# Side-chain replacements in an antibody Fv against a pentapeptide repeat protein

The target is a pentapeptide repeat-containing protein from Anaerolineae, possibly one domain of it.

Target sequence: MQLTREEIIATIKLAHRNGEVPNLRQADLWWINLNETNLQGIDLSQAYLRRADLSRANLQGTLLTEADLSGANLSGANLRHAELSRADLHEADLRQADLRETDLRGVNLRRAKYNDATLWPANFEPDQMDTIYDSEPGYAFS

Starting Fv, with VH and VL each numbered sequentially: VH: QVQLQQSDAELVKPGASVKISCKASGYIFIVYEMHWVKQKPEQGLEWIGYIYALRDKTKYNEKFKGKATLTADKSSSTAYMQLNSLTSEDSAVYFCKMEDLDYWGQGTTLTVSS VL: DIVMTQSQKFMSTSLGNRVSVTCKASQNVRKFLAWFQQKPGQSPKTLIYSASTRESGVPDRFTGSGSGTDFTLTINNVQSEDLAEYFCQQTYTTPYTFGGGTKLEIK

Structure prediction before any mutation:
Amino acid sequence: MQLTREEIIATIKLAHRNGEVPNLRQADLWWINLNETNLQGIDLSQAYLRRADLSRANLQGTLLTEADLSGANLSGANLRHAELSRADLHEADLRQADLRETDLRGVNLRRAKYNDATLWPANFEPDQMDTIYDSEPGYAFS
Amino acid sequence: QVQLQQSDAELVKPGASVKISCKASGYIFIVYEMHWVKQKPEQGLEWIGYIYALRDKTKYNEKFKGKATLTADKSSSTAYMQLNSLTSEDSAVYFCKMEDLDYWGQGTTLTVSS
Amino acid sequence: DIVMTQSQKFMSTSLGNRVSVTCKASQNVRKFLAWFQQKPGQSPKTLIYSASTRESGVPDRFTGSGSGTDFTLTINNVQSEDLAEYFCQQTYTTPYTFGGGTKLEIK
């Protein structure tokens, strides 16, 4: 079932009122616009986020294990402490993203974009992952 | 509405241990780093470490490993810092602080006196 | 560890003047630098984060600038309530070290 931006925000607000972390495991979020949205700590494991707009979203501590983020716009997103193991990020835009403290084991980064402002976990080498360096800002056109 | 309420001042003897609490309210405690900072008079501020309760992750300044232990109780939204083997050098004001937001606890004064 | 140096421990100025508090990092910390104000007997208060972004409720006479290793907090039109100690902190990599502080006195 495809959730809307408004339904996701309502789900997060309800969970916040109850002191809970929202569960959106395996959610169908294909092409969804969640730019600049606070999504901290939500469970998006195995979610379908292909080509979603998550630019400048707050994804700190989000569970994204095995999520499909292929082609997603993550430019400027805060991904600190996110769990991205085995996630599919091929062709994702990671320019200006903050990936410090993330778990990237087994991630697919083929043709993902990054720039000098992208912050990687300690000892991570993006150029060994078939990534694309692109010095232009990822989200600056709006 | 965000509030960080720390436990009361402590007067303890050398060699003892103390556990300082920081109760958070008004936000989702487990998805933010909770930081601890030491301030001695005229010696400035020292970062002790943080706990990220959602993942049970801690990071410590090496200077405080073995001295400080950071824990959290998710159900009560309370962070704790235990300080061991106290000496007069541990006499200070200790603050909890929510990561990137401008929320500091009121400080807990620890006095270690013989 | 990244050493944060505030070379001036004390500064003295008059009401209405402009002052600049400097902070130097021993390594590139990009824009991950915060400025704090601490008045006697109080907890620190955040003035600036991300090198130049003013925290909500902070007067616009407080301005942060710089990136990399050299950072400046500028206080325009100094007011009597600005009597405080000012600290920088890098938030780029652990340990998140503080500068030694700069005490501002107002004549």
């Amino acid at each position: 079932m495809q959730l809307t931006r408004e339904e996701i925000i309502a789900t997060i607000k309800l969970a916040h009122r109850n002191g809970e972390v929202p569960n959106l495991r395996q959610a169908d979020l294909w092409w969804i616009n969640l730019n600049e949205t606070n999504l901290q700590g939500i469970d998006l494991s195995q979610a379908y986020l292909r080509r979603a707009d998550l630019s400048r979203a707050n994804l700190q501590g989000t569970l994204l294990t095995e999520a499909d983020l292929s082609g997603a716009n993550l430019s400027g997103a805060n991904l600190r402490h996110a769990e991205l193991s085995r996630a599919d990020l091929h062709e994702a835009d990671l320019r200006q993203a903050d990936l410090r403290e993330t778990d990237l084991r087994g991630v697919n980064l083929r043709r993902a974009k990054y720039n000098d402002a992208t912050l990687w976990p300690a000892n991570f080498e993006p150029d060994q992952m078939d990534t694309i360096y692109d010095s232009e800002p990822g989200y600056a056109f709006s | 509405q965000v509030q960080l309420q720390q436990s009361d001042a402590e007067l303890v003897k050398p060699g003892a241990s103390v556990k300082i609490s920081c109760k958070a309210s008004g936000y989702i405690f487990i998805v933010y780093e909770m930081h601890w900072v030491k301030q001695k008079p005229e010696q400035g501020l020292e970062w002790i470490g943080y706990i990220y309760a959602l993942r049970d992750k801690t990071k410590y300044n090496e200077k405080f490993k073995g001295k400080a232990t950071l824990t959290a109780d998710k159900s009560s939204s309370t962070a704790y810092m235990q300080l061991n083997s106290l000496t007069s050098e541990d006499s200070a004001v200790y603050f909890c602080k929510m990561e990137d937001l401008d929320y500091w606890g009121q400080g807990t004064t620890l006095t270690v006196s013989s | 560890d990244i050493v944060m140096t505030q070379s001036q421990k004390f500064m003295s100025t008059s009401l209405g003047n402009r002052v600049s508090v400097t902070c130097k990092a021993s390594q590139n910390v990009r824009k991950f630098l915060a400025w704090f104000q601490q008045k006697p007997g109080q907890s620190p208060k955040t003035l600036i984060y991300s090198a130049s972004t003013r925290e909500s409720g902070v007067p616009d006479r407080f301005t942060g600038s710089g990136s990399g290793t050299d950072f400046t907090l500028t206080i325009n039109n100094v007011q009597s309530e600005d009597l405080a100690e000012y600290f920088c902190q890098q938030t780029y990599t652990t340990p998140y070290t503080f500068g030694g502080g700069t005490k501002l006195e107002i004549k």

All structures and binding outcomes here come from computer prediction, and none has been measured.

## The edge of CDR-H2 and the CDR-L1 loop

What happens when the starting design takes VH R55Y, in CDR-H2?

The mutant comes out far behind in the prediction. The arginine hydrogen-bonds to the backbone of target G61, rests against L63 and E83, and forms a salt bridge with E83. With tyrosine, the model cannot place the Fv reliably. A rigid, neutral ring is probably a poor substitute for arginine's flexible reach and charged tip.

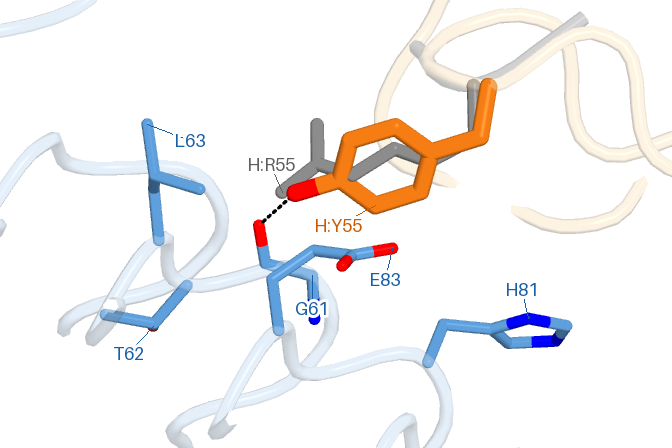
VH R55Y near target G61, L63 and E83, with the old side chain in gray, the new one in orange and target residues in blue. Only one of the repeated predictions is pictured each time, with dashes for its possible hydrogen bonds; the description keeps to bonds found in a majority of the models.

How does VL F32V, in CDR-L1, compare with the starting design?

It comes out ahead in the prediction and becomes the parent, the design that subsequent replacements build on. Phenylalanine lies against target R100 and L119, whereas valine touches only L119. Losing a contact does not explain the gain, though a compact aliphatic group may fit here more easily than a ring.

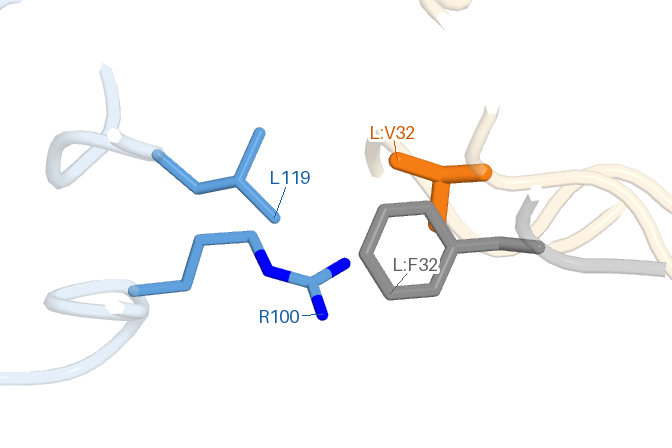
VL F32V beside target R100 and L119.

## CDR-H1 and CDR-H2

What if VH V31I, E33S, L54P and R55Q are made together?

The prediction puts this mutant far behind the parent, with no dependable binding position. In the parent, VH V31 makes backbone hydrogen bonds to target Q40 and Q60, and VH L54 sits against target G61. VH E33 and R55 form salt bridges with target R80 and E83, respectively. The replacements remove both charges, and proline restricts the loop's backbone, but their separate effects are unknown.

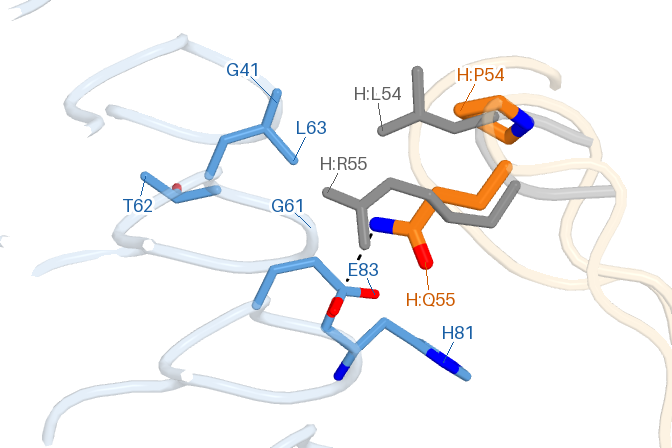
VH R55Q and L54P near target G61, L63 and E83.

How does the parent respond to VH Y32F, E33D and L54K with VL V32A?

This mutant falls far behind in the prediction, and its placement is uncertain. Phenylalanine lacks the hydroxyl with which VH Y32 can hydrogen-bond to target Q40, and aspartate has less reach toward target R80 and H81. Lysine puts a charge where leucine meets target G61, while alanine offers target L119 less surface. Any of these could contribute.

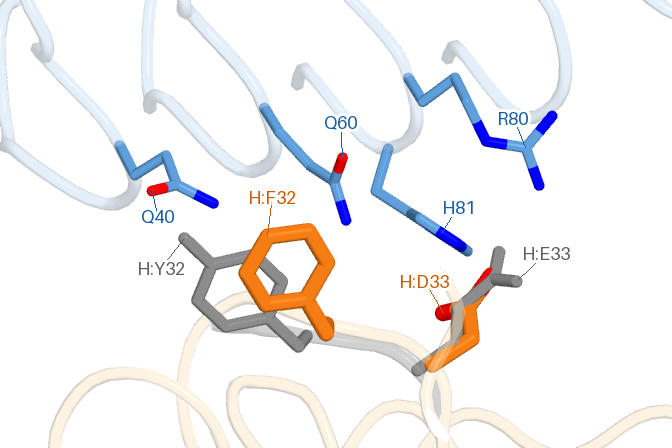
VH Y32F and E33D, laid onto the parent's pose, with target Q40, R80 and H81.

What does the single CDR-H2 replacement VH K59E do?

It comes out behind in the prediction. The lysine forms a salt bridge with target E101, and glutamate instead brings a negative charge close to that acid. Exchanging attraction for repulsion is the likely cause, so the parent keeps its lysine.

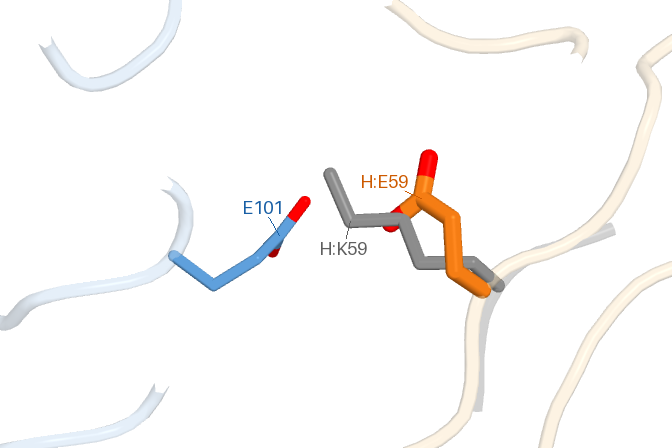
VH K59E next to target E101.

Where does VH V31F, in CDR-H1, leave the design?

The mutant moves ahead in the prediction and is the new parent. Like valine, phenylalanine rests on target Q40 and bonds to it through the backbone, but it also reaches H16 on a target helix. That added packing plausibly outweighs two losses: the backbone bond to target Q60 and, elsewhere, the salt bridge between VH R55 and target E83.

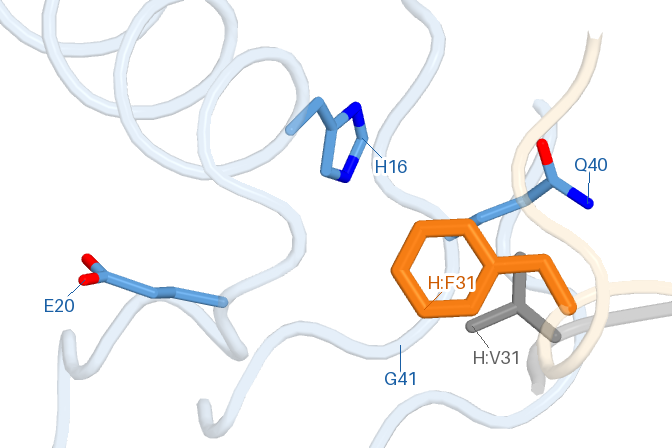
VH V31F among target H16, Q40 and G41.

What follows from VH F31L at the same position?

The two are about level in the prediction, so phenylalanine stays. Leucine also lies against target H16 and Q40, and its backbone bonds to both Q40 and Q60. A hydrophobic side chain long enough to reach H16 seems to matter more than an aromatic ring.

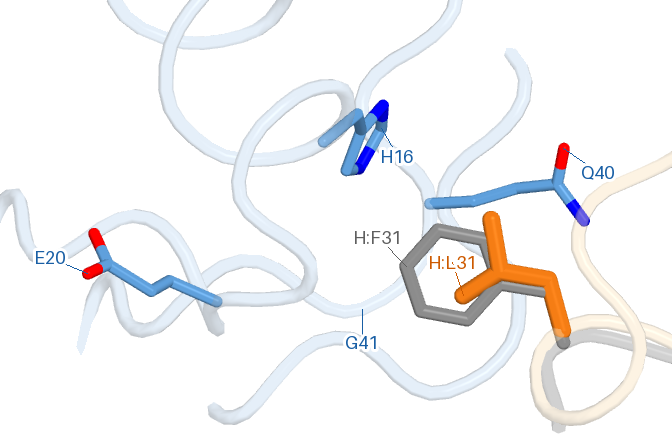
VH F31L with target H16, Q40 and G41.

## Around target H81

How do VH Y52F and D102G fare when combined with VL R30K and Y96Q?

This mutant comes out ahead in the prediction, and all four replacements pass into the parent. VH F52 keeps the tyrosine's packing against target G61 and H81 and adds Q60. VL K30, like the arginine before it, bonds to the backbone of target D116 and touches L119. VH 102 has no lasting target contact in either form, and VL Q96 gives up the tyrosine's faint contact with target R80 and E101.

Elsewhere, backbone hydrogen bonds appear from VH F31 to target Q60 and from VL Y92 to target R100. The partners may be seated more closely, but no single replacement can take the credit.

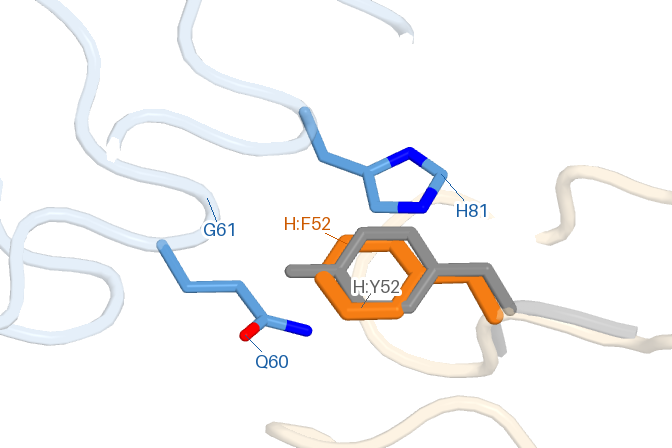
VH Y52F by target Q60, G61 and H81.

What is the effect of VH Y50I, in CDR-H2?

The mutant lands far behind the parent in the prediction. Tyrosine packs against target H81 and hydrogen-bonds to E101, while isoleucine makes no sustained contact. Nearby VH K57 also stops packing against target H81. This position appears to need the reach of the ring, its polar tip, or both.

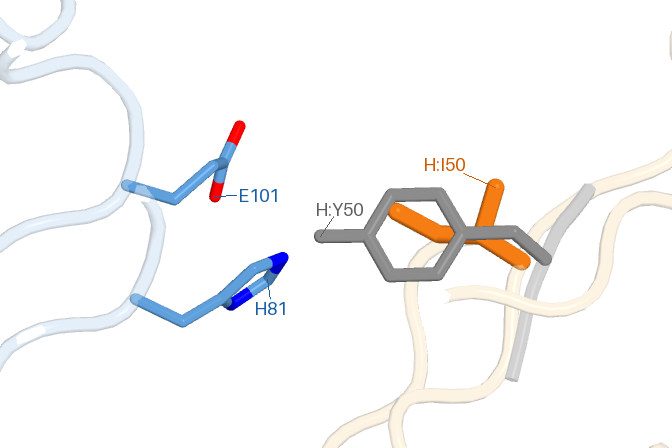
VH Y50I near target H81 and E101.

How does VH F52S, two residues along, turn out?

It trails far behind in the prediction. Phenylalanine spans target Q60, G61 and H81, and with serine the model finds no convincing arrangement of the complex. A small polar group probably leaves too much of this surface uncovered.

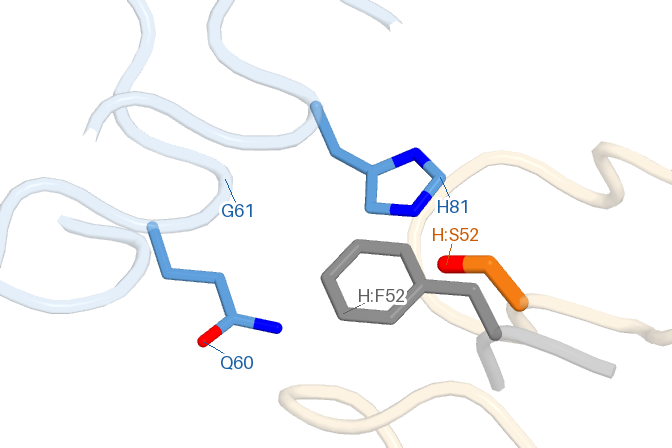
VH F52S with target Q60, G61 and H81.

And what about VH F52L?

Leucine comes out behind the parent in the prediction, though by less than serine. It holds on to target H81 but loses Q60 and G61. The backbone bonds from VH F31 to target Q40 and from VL Y92 to target R100 also disappear. Hydrophobic character seems to do part of the job, with a broad, flat ring needed to cover the whole patch.

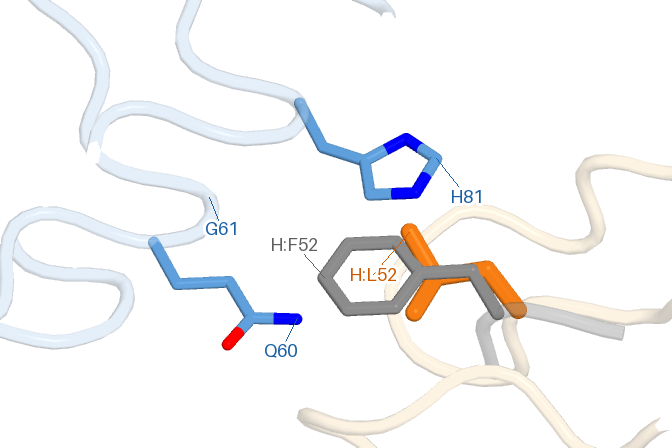
VH F52L beside target Q60, G61 and H81.

## The VL loops, CDR-H1 and CDR-H3

What comes of VL T91Y, in CDR-L3?

The prediction shows essentially no change, and the parent keeps threonine. Both residues hydrogen-bond to target R100 through their own backbone. Every residue offers a backbone carbonyl, which may explain why such different side chains perform alike.

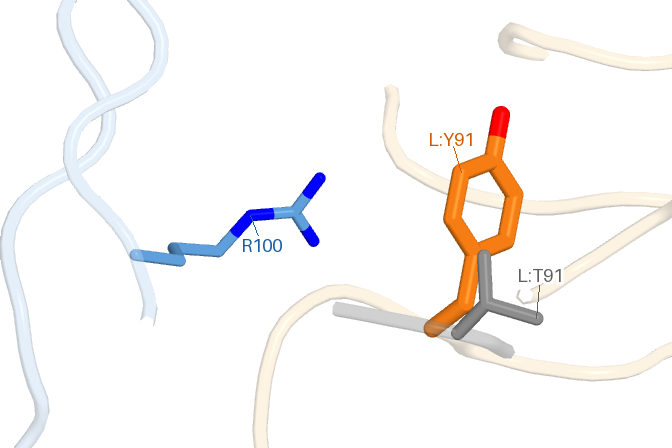
VL T91Y next to target R100.

What happens with VH F31Y and E99L alongside VL T91K and Y92F?

The combination comes out far behind in the prediction, although most contacts survive. VH Y31 keeps the phenylalanine's interactions and adds a hydrogen bond to target H16. VL K91 and F92 retain their backbone bonds to target R100, and F92 still rests on target L119. In CDR-H3, however, VH L99 loses the glutamate's hydrogen bond to target Q60 and only grazes R80.

That loss is one suspect, and the new positive charge near target R100 is another. Neither is isolated here, but gaining a hydrogen bond clearly does not guarantee a better prediction.

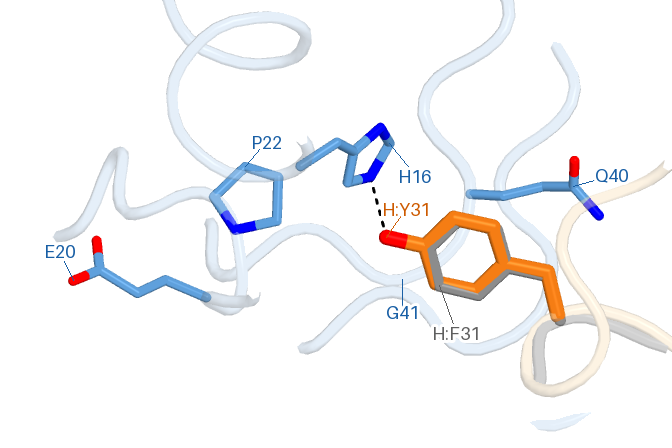
VH F31Y among target H16, Q40 and G41.

How does VL V32L, in CDR-L1, compare with the parent?

It comes out roughly even in the prediction, so valine remains. Both side chains touch only target L119. Given the earlier result with phenylalanine, the site seems to prefer a branched aliphatic residue while allowing some variation in length.

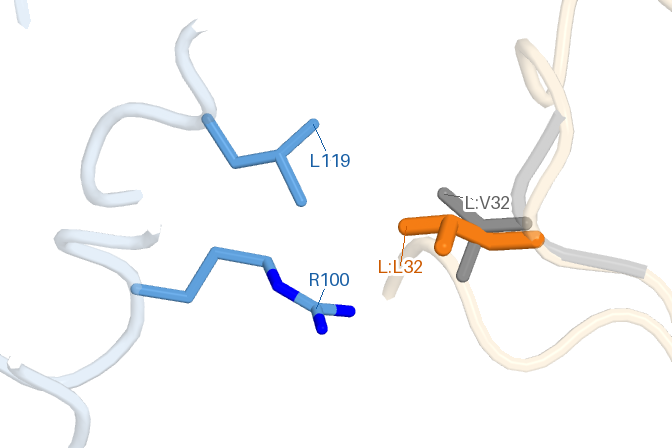
VL V32L near target R100 and L119.

What results from combining VH F31R, Y32R, Y50M and E99T?

The mutant ends up far behind in the prediction, without a trustworthy pose. Two adjacent positive charges replace the rings that cover target H16, Q40 and G41. Methionine cannot reproduce the tyrosine's hydroxyl bond to target E101, and threonine may be too short to reach target Q60. With several parts of the interface altered at once, the cause cannot be narrowed down.

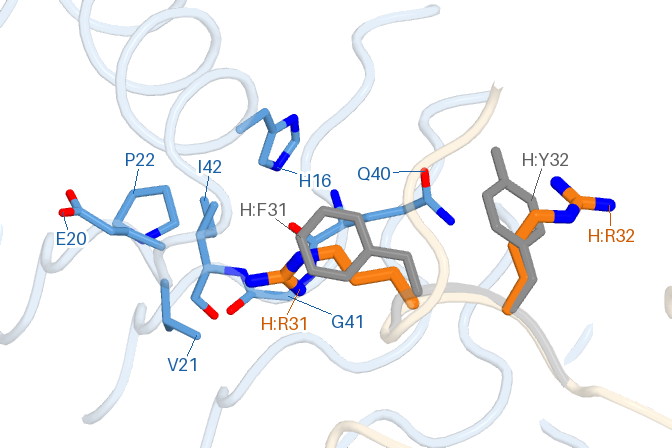
VH F31R and Y32R, laid onto the parent's pose, with target H16, Q40 and G41.

## What this target wants from a binder

The best design carries VH V31F, Y52F and D102G with VL R30K, F32V and Y96Q. It comes out far ahead of the starting design in the prediction, and its interface is modelled with confidence.

Its sequence: VH: QVQLQQSDAELVKPGASVKISCKASGYIFIFYEMHWVKQKPEQGLEWIGYIFALRDKTKYNEKFKGKATLTADKSSSTAYMQLNSLTSEDSAVYFCKMEDLGYWGQGTTLTVSS VL: DIVMTQSQKFMSTSLGNRVSVTCKASQNVKKVLAWFQQKPGQSPKTLIYSASTRESGVPDRFTGSGSGTDFTLTINNVQSEDLAEYFCQQTYTTPQTFGGGTKLEIK

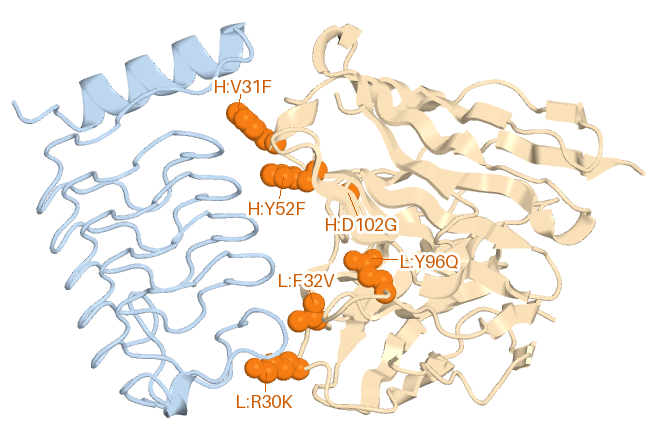
The whole final complex, with the target in pale blue, the Fv in pale orange and side chains that differ from the start as orange spheres.

The predictions favor aromatic coverage around target H81: tyrosine at VH 50, which also bonds to target E101, and phenylalanine at VH 52, which extends across target Q60 and G61. They favor phenylalanine or leucine at VH 31 to reach target H16, and valine or leucine at VL 32 against target L119. VL 91 binds through its backbone in the model and accepts threonine or tyrosine.

Among polar residues, the predictions favor lysine at VH 59 opposite target E101 and arginine at VH 55 by target G61 and L63, even though the best design lacks the salt bridge to E83. VH Y32, E33 and E99 engage target Q40, R80/H81 and Q60, respectively. They look worth keeping, although they are only ever replaced in groups.

The changes to avoid, on these predictions, are an acid facing target E101, tyrosine at VH 55, phenylalanine at VL 32, and smaller, non-aromatic side chains at VH 50 or 52.